Side-chain variants of a minibinder against a DUF4219 domain-containing protein

The site on this DUF4219 domain-containing protein poses a problem of mixed chemistry. Its largely helical surface sets aliphatic and aromatic side chains among polar groups and loop backbone, so a binder has to cover the nonpolar parts without leaving buried polar atoms unpaired. The binder here has 92 residues. All structures and changes in binding described below come from computation, not from measurement.

Target sequence: MSGGKGDGAEVSGVKEGATVIQRIVREVGGGTAFPLLTKTNYSDWALLMRVKLKARGLWDAVDKGGADPQEDMMALDALVSAVPPEMVATVADKRSAKEAWDAIATMRVGDDRVKKAAAQQLRSQFDRAMFVEGESVEDFALRLNGMVTTLATLGEKVEEHTVVEKILRCVPPRLKQITLAISTLLDVQSLTVANLMGRLKTAEDAFEEPPSLLQ

Starting binder sequence: MEKINFSSLTDDELKVFLYAAILLIPLPDELGEEAENRFIDFMERLARKHGNEELYRMAQKMRKMSSEERREHFVELFRQAYERYEEIQRRQ

Co-folded model of the target and the binder:
Amino acid sequence: MSGGKGDGAEVSGVKEGATVIQRIVREVGGGTAFPLLTKTNYSDWALLMRVKLKARGLWDAVDKGGADPQEDMMALDALVSAVPPEMVATVADKRSAKEAWDAIATMRVGDDRVKKAAAQQLRSQFDRAMFVEGESVEDFALRLNGMVTTLATLGEKVEEHTVVEKILRCVPPRLKQITLAISTLLDVQSLTVANLMGRLKTAEDAFEEPPSLLQ
Amino acid sequence: MEKINFSSLTDDELKVFLYAAILLIPLPDELGEEAENRFIDFMERLARKHGNEELYRMAQKMRKMSSEERREHFVELFRQAYERYEEIQRRQ
């Protein structure tokens, strides 16, 4: 068992992940600690913070503002305790808990916008991708799958039939008759990349050495 | 089986026809049945495009066959198309 703590990304293993999860559950369910905001948990963080602030009578200070100065400071202190170090100065500098809360929301909406912009740019790159001179169909498929994997981490799913259709559209002229035959016989929407690669290989090999189809 | 006039097909169409036959013959039973119907549709489209009466009649006949009956016909269609392909290659 690794000695790693929290969500330290350097540690790995299912048991270590389970230990971190159990610690978070204890902290959220019964402790005085507030959840820690990350780049990916704003929605869950905001829900938990609302519950914890309501339980302490501090939510109106965050939601509506205009609270008693002591309540406002207590709410602000909770928010400062719940954000990562790089946000502390910005959050603590606000004049009210309401302003701090709104700033946190605005900063995380900005992070979401950057993620969406990155995904749109990568999707455009996928759409414009073409075979590079000398590139095999296998290598092109690997390059496309690399983009698909990255798009998935950015929240954009690309269906496998979309990758298959992309390959079929982009093949060099020497493969066009084979791809037309595949599209004629098979439902492209149900092909996998692996099936497509195997069928391309089968058709190419058949014409390089005469097939034994005289049965 | 009736001789089919593959001379009416363009060189590209003939190659597509040959590749389609090569891909069709080893397909599993379920995938094969769907692919067989699509191949017959392709035969009919080519026949209509070129006024190829022999190919049209064969497509209509095969549409009424079971998959077992069709298999020998697909092999023979491949053989005849391949003979035409070989003729073209020898002239070059």
């Amino acid at each position: 068992m690794s000695g790693g703590k929290g969500d330290g990304a350097e540690v790995s293993g299912v048991k270590e992940g389970a230990t971190v999860i159990q610690r978070i559950v204890r902290e959220v369910g019964g402790g005085t600690a507030f959840p820690l905001l990350t780049k990916t948990n704003y929605s869950d963080w905001a829900l938990l913070m609302r519950v914890k602030l309501k339980a302490r009578g501090l939510w109106d200070a965050v939601d509506k503002g205009g609270a008693d100065p002591q309540e406002d400071m207590m709410a602000l202190d909770a928010l400062v305790s719940a954000v990562p170090p790089e946000m502390v100065a910005t959050v603590a500098d606000k004049r009210s808990a309401k302003e701090a809360w709104d700033a946190i929301a605005t900063m995380r909406v900005g992070d979401d916008r950057v993620k969406k912009a990155a995904a749109q740019q990568l999707r455009s790159q996928f759409d414009r991708a073409m075979f590079v001179e000398g590139e095999s169909v296998e290598d092109f498929a690997l390059r496309l799958n690399g983009m698909v994997t990255t798009l998935a981490t950015l929240g954009e799913k690309v269906e496998e039939h979309t990758v298959v259709e992309k390959i079929l559209r982009c093949v060099p002229p020497r493969l066009k008759q084979i791809t037309l035959a595949i599209s004629t016989l098979l439902d492209v929407q149900s092909l996998t990349v692996a099936n497509l690669m195997g069928r391309l290989k089968t058709a190419e090999d058949a014409f390089e050495e005469p097939p034994s189809l005289l049965q | 089986m009736e001789k089919i006039n593959f001379s009416s097909l363009t060189d590209d169409e003939l190659k597509v026809f040959l590749y389609a036959a090569i891909l069709l013959i080893p397909l599993p039973d379920e995938l094969g049945e769907e692919a067989e119907n699509r191949f017959i549709d392709f035969m009919e489209r080519l026949a209509r495009k070129h006024g190829n009466e022999e190919l049209y009649r064969m497509a209509q006949k095969m549409r009424k066959m079971s998959s077992e009956e069709r298999r020998e016909h697909f092999v023979e269609l491949f053989r005849q198309a391949y003979e035409r392909y070989e003729e073209i290659q020898r002239r070059q």

In the starting model, binder helix 1 lies against target residues from Q177 to L185 and from R199 to F207. Helix 2 meets target T184 through D187, and helix 4 touches target F207. Throughout, residues numbered 177 or above are the target's, and the rest are the binder's. Each trial makes one or two swaps in the incumbent, the best design so far, and is compared with it.

Trial 1. A35→S, in helix 2, ranks level with the incumbent. The alanine rests against target L185, whereas the serine forms a hydrogen bond to that residue's backbone. One small contact appears to substitute for the other, and the starting design stays.

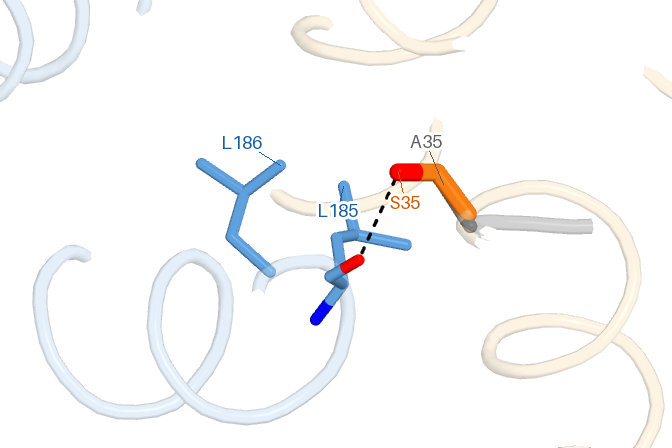
A35→S beside target L185 and L186, with the old side chain in gray, the new one in orange and the target's residues in blue. Only one of the repeated predictions is pictured each time, with dashes for its possible hydrogen bonds; some don't hold up in repeat predictions, and the text doesn't count them.

Trial 2. Y19→I, in helix 1, is predicted to destabilize the complex. The tyrosine spans target Q177, I178, A203 and F207. Isoleucine keeps three of these partners but exchanges A203 for A181, and several other binder contacts rearrange. The shorter, branched side chain probably bridges the two target segments less well than the ring does. Y19 is retained.

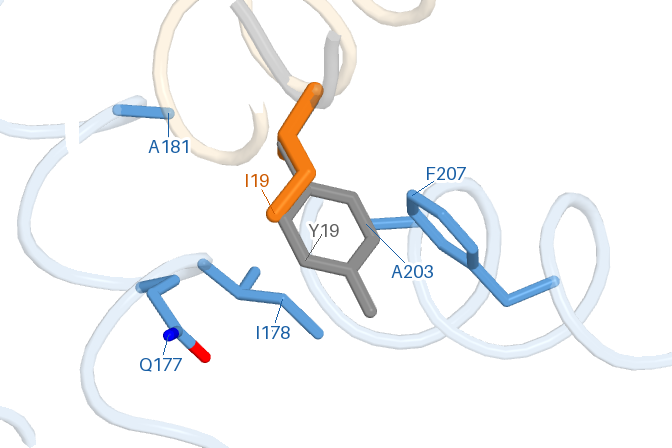
Y19→I among target Q177, I178, A181, A203 and F207.

Trial 3. F39→V, in helix 2, scores far below the incumbent. The phenylalanine lies against target L185, and with valine the binder cannot be placed reliably on the target. There are thus no new contacts to inspect, but so small a side chain may leave a gap in the hydrophobic cover around L185. The swap is dropped.

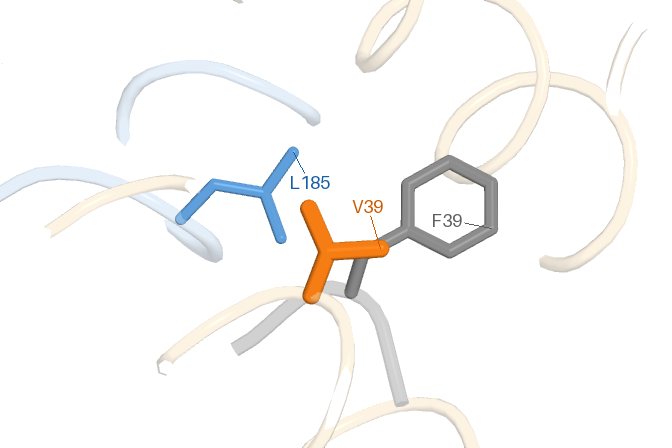
F39→V next to target L185.

Trial 4. For V16→L, in helix 1, the predicted effect is strongly negative. Valine nestles among target Q177, L180 and A181, while the leucine variant yields no dependable model of the complex. Both residues are hydrophobic, which suggests that the difficulty is leucine's extra length and different branching in a confined space. V16 stays.

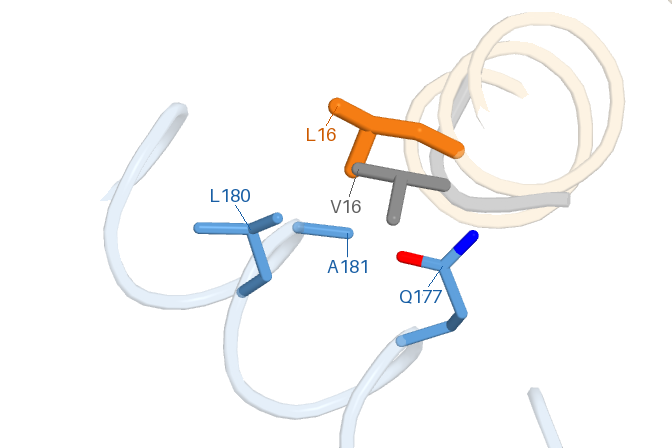
V16→L with target Q177, L180 and A181.

Trial 5. F42→L, in helix 2, leaves the ranking essentially unchanged. Either side chain contacts target T184, so an aromatic ring seems unnecessary here. Elsewhere, binder E30 gains a salt bridge to target R199 and V75 reaches target L214, while I22 and A35 lose touch with target F207 and L185, respectively. These shifts may offset one another. The starting design remains the incumbent.

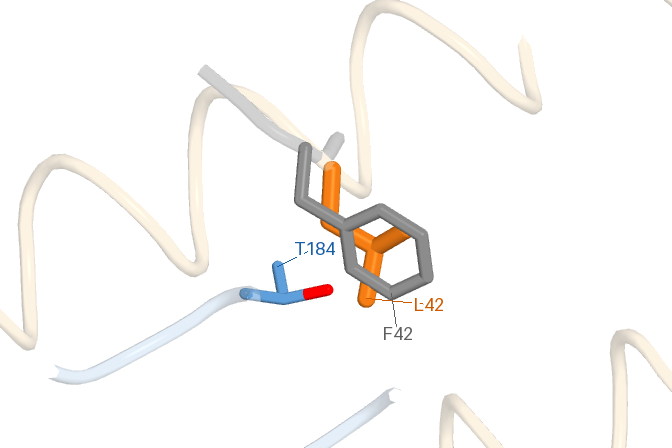
F42→L beside target T184.

Trial 6. L27→Y and E86→K together rank higher. In the loop after helix 1, leucine has no persistent target partner, but tyrosine reaches target T202. Position 86, in helix 4, makes no lasting contact with either charge, although binder R79 gains a hydrogen bond to the backbone of target Q215. The added contacts plausibly help, but neither swap can be credited alone. Both pass into the new incumbent.

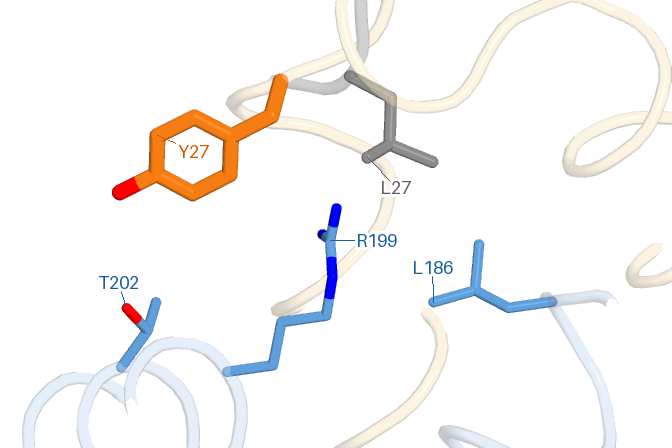
L27→Y near target L186, R199 and T202.

Trial 7. R38→M, in helix 2, is predicted to destabilize the complex severely. Arginine lies along target T184, L185 and D187 and forms a hydrogen bond to the backbone of L186. With methionine, no trustworthy binding arrangement emerges. Methionine can mimic arginine's nonpolar stem but not its charged, hydrogen-bonding tip, which this target loop probably needs. R38 is kept.

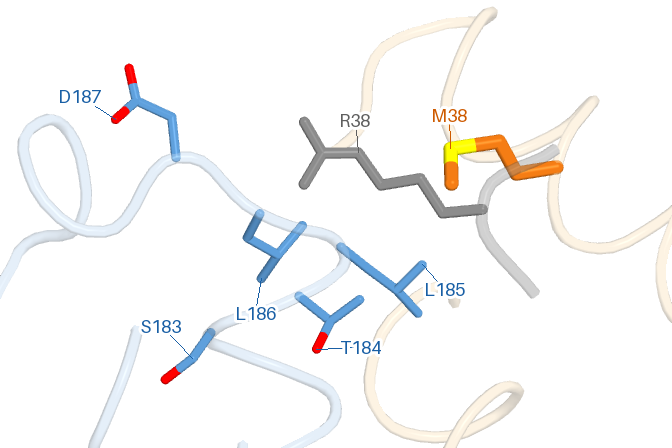
R38→M alongside target S183 through D187.

Trial 8. The pair K15→G and I22→A, both in helix 1, scores below the incumbent. Lysine's packing against target Q177 dwindles to a grazing contact, and where isoleucine covers target A206 and F207, alanine only brushes A206. Binder L23, L24 and L31 pick up contacts, but R38 loses target T184 and R79 loses its bond to target Q215. Reduced packing and glycine's low helix propensity could both contribute, and the trial does not separate them. Neither swap is adopted.

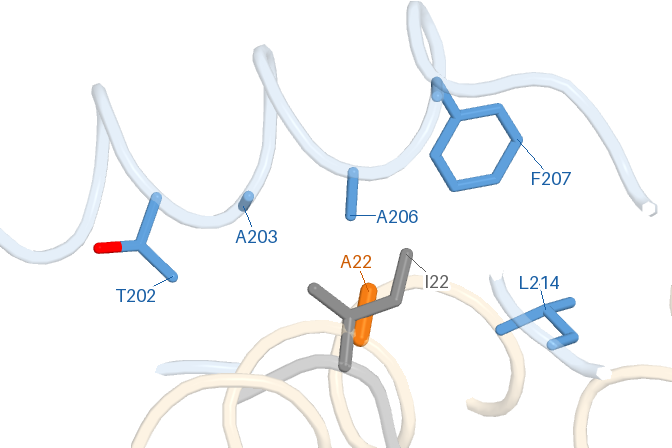
I22→A with target T202, A203, A206, F207 and L214.

Trial 9. Y85→R, in helix 4, ranks lower. Tyrosine sits against target F207, which arginine hardly reaches. A flexible, charged side chain is probably a poorer partner for the phenyl ring than another aromatic group, and Y85 remains.

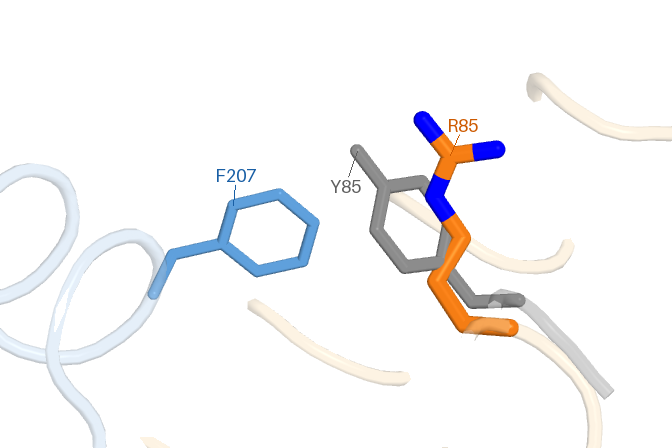
Y85→R beside target F207.

Trial 10. With Y85→N, the predicted effect is large and negative. Asparagine does not maintain tyrosine's contact with target F207, and the losses spread: binder I22, I25 and F78 part from target F207, L214 and P210, respectively. Taken with the arginine result, this suggests that the position needs a broad packing surface, which a short amide supplies even less well. The incumbent stands.

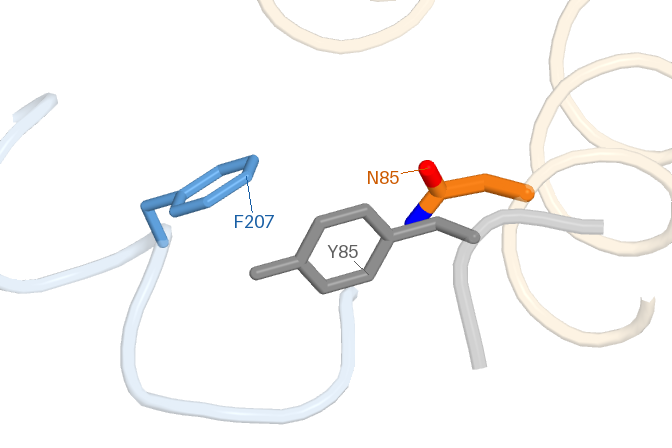
Y85→N beside target F207.

Trial 11. L18→I, in helix 1, is predicted to stabilize the complex. Both isomers touch target F207, and the only other difference is that binder A35 loses its contact with target L185. The contacts do not explain the gain, though a subtly better fit is possible. I18 joins Y27 and K86 in the incumbent.

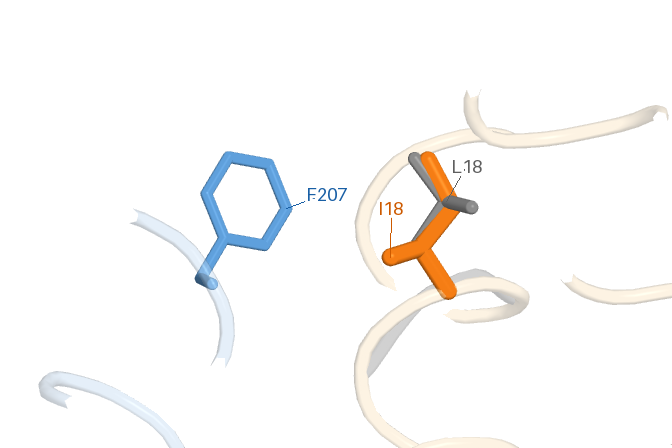
L18→I next to target F207.

Trial 12. R38→Y ranks far lower. In place of arginine's contacts along target T184 to D187, the model offers no reliable placement of the binder. Tyrosine can donate a hydrogen bond, but it is neutral and comparatively rigid. Since methionine also fares badly, the site seems to favor arginine's combination of reach, charge and hydrogen bonding. R38 again stays.

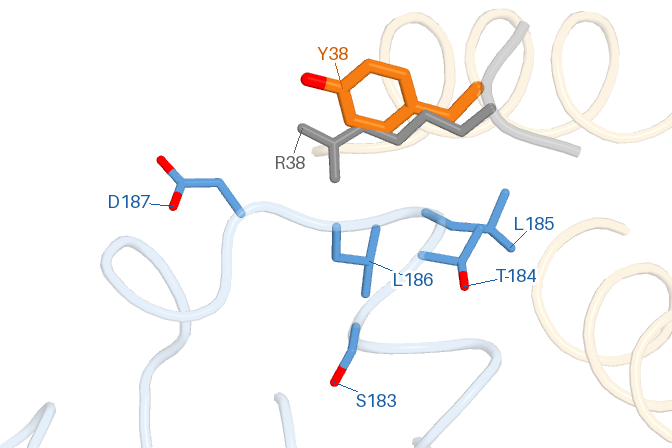
R38→Y alongside target S183 through D187.

Trial 13. A20→Y, in helix 1, combined with Y27→Q scores far below the incumbent. Alanine 20 touches only target L185, and tyrosine adds A181, while glutamine 27 gives up the contact with target T202. The binder shifts: I22 and L23 gain contacts around target R199 to A203, but D12, K15 and V16 all lose target Q177. The bulky ring may lever helix 1 out of position, although the loop swap could share responsibility. Both are discarded.

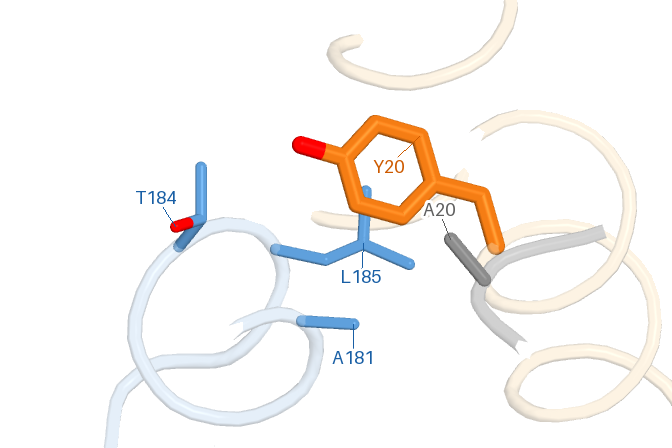
A20→Y among target A181, T184 and L185.

Trial 14. For P26→M, at the end of helix 1, the predicted effect is positive. Proline has no sustained contact with the target, whereas methionine lies against T202. Binder Y27 now also meets target R199 and forms a hydrogen bond to the backbone of G198. Binder L24 gains target L185, though L23 loses target A181. Methionine's reach, together with release of proline's backbone constraint, may let this segment settle closer. M26 is carried forward.

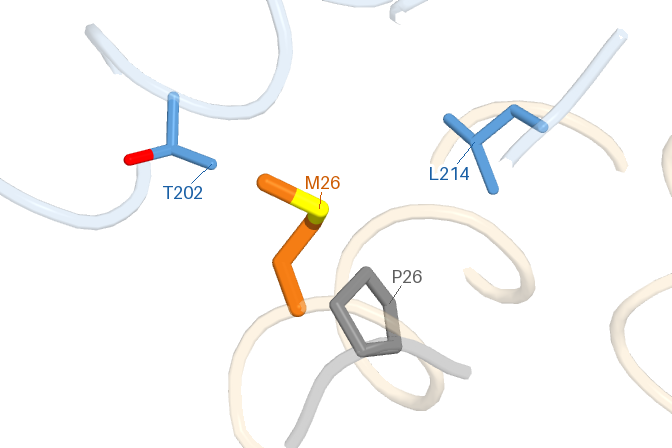
P26→M with target T202 and L214.

Trial 15. R45→E and R79→K together score about the same as the incumbent. In helix 2, arginine 45 only skims target T184, and glutamate makes no lasting contact. In helix 4, arginine 79 forms hydrogen bonds to the backbone of target L213, L214 and Q215, while lysine keeps just the bond and packing at Q215. Unless the swaps offset each other, the extra bonds appear to add little. Neither swap is kept.

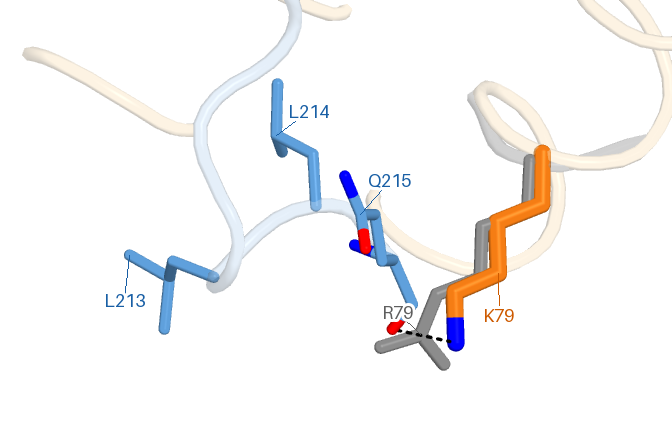
R79→K near target L213, L214 and Q215.

Trial 16. The predicted effect of Y27→F is roughly neutral. Phenylalanine preserves the packing against target R199 and T202 but loses the hydrogen bonds to T202 and the G198 backbone. Meanwhile, binder L23 and Y82 gain packing with target A181 and F207, respectively. The hydroxyl seems dispensable, or its loss is compensated. The incumbent keeps Y27.

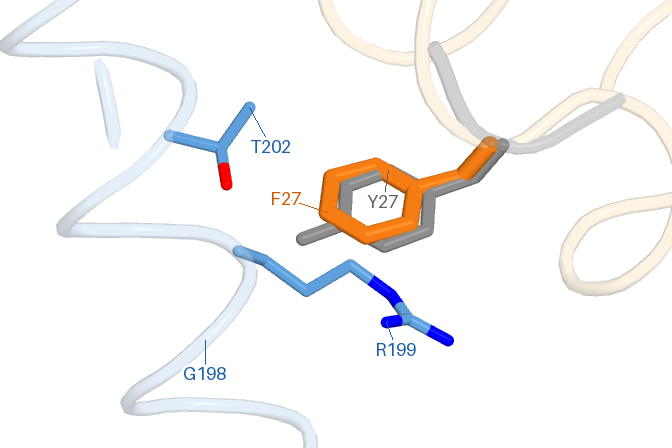
Y27→F with target G198, R199 and T202.

The best design of the series is the one from trial 14, carrying L18→I, P26→M, L27→Y and E86→K. It ranks far higher than the start, and its interface is predicted with confidence.

Final binder sequence: MEKINFSSLTDDELKVFIYAAILLIMYPDELGEEAENRFIDFMERLARKHGNEELYRMAQKMRKMSSEERREHFVELFRQAYERYKEIQRRQ

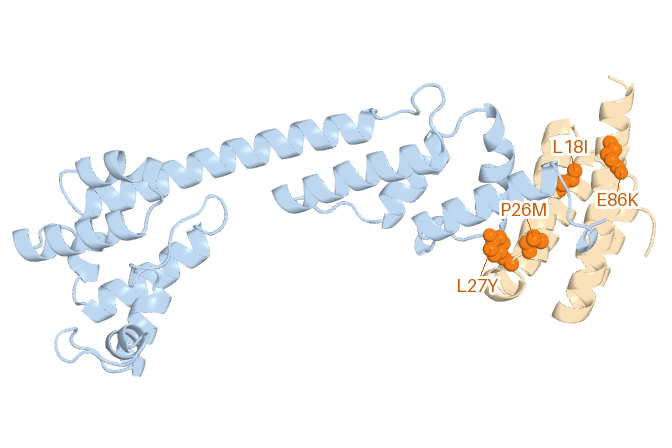
The whole final complex, with the target in pale blue, the binder in pale orange and the side chains that differ from the start as orange spheres.

The predictions favor a binder whose first helix presents a closely fitted, mostly hydrophobic face. That face has compact V16 against target Q177, L180 and A181, aromatic Y19 bridging to target A203 and F207, and isoleucine in preference to leucine at 18. Large aromatic side chains are favored at 39, over target L185, and at 85, against target F207. Arginine is preferred at 38, where it bonds to the target's loop backbone. Near target T202, the models favor methionine at 26 and accept either tyrosine or phenylalanine at 27. Positions 35 and 42, and the pair 45 and 79, tolerate the swaps tried.

The predictions disfavor lengthening V16 to leucine, shrinking Y19 or F39, replacing R38 with methionine or tyrosine, and putting a nonaromatic polar residue at 85. On the less specific evidence of paired swaps, they also argue against trimming K15 and I22 together, and against adding bulk at A20 while removing the ring at 27.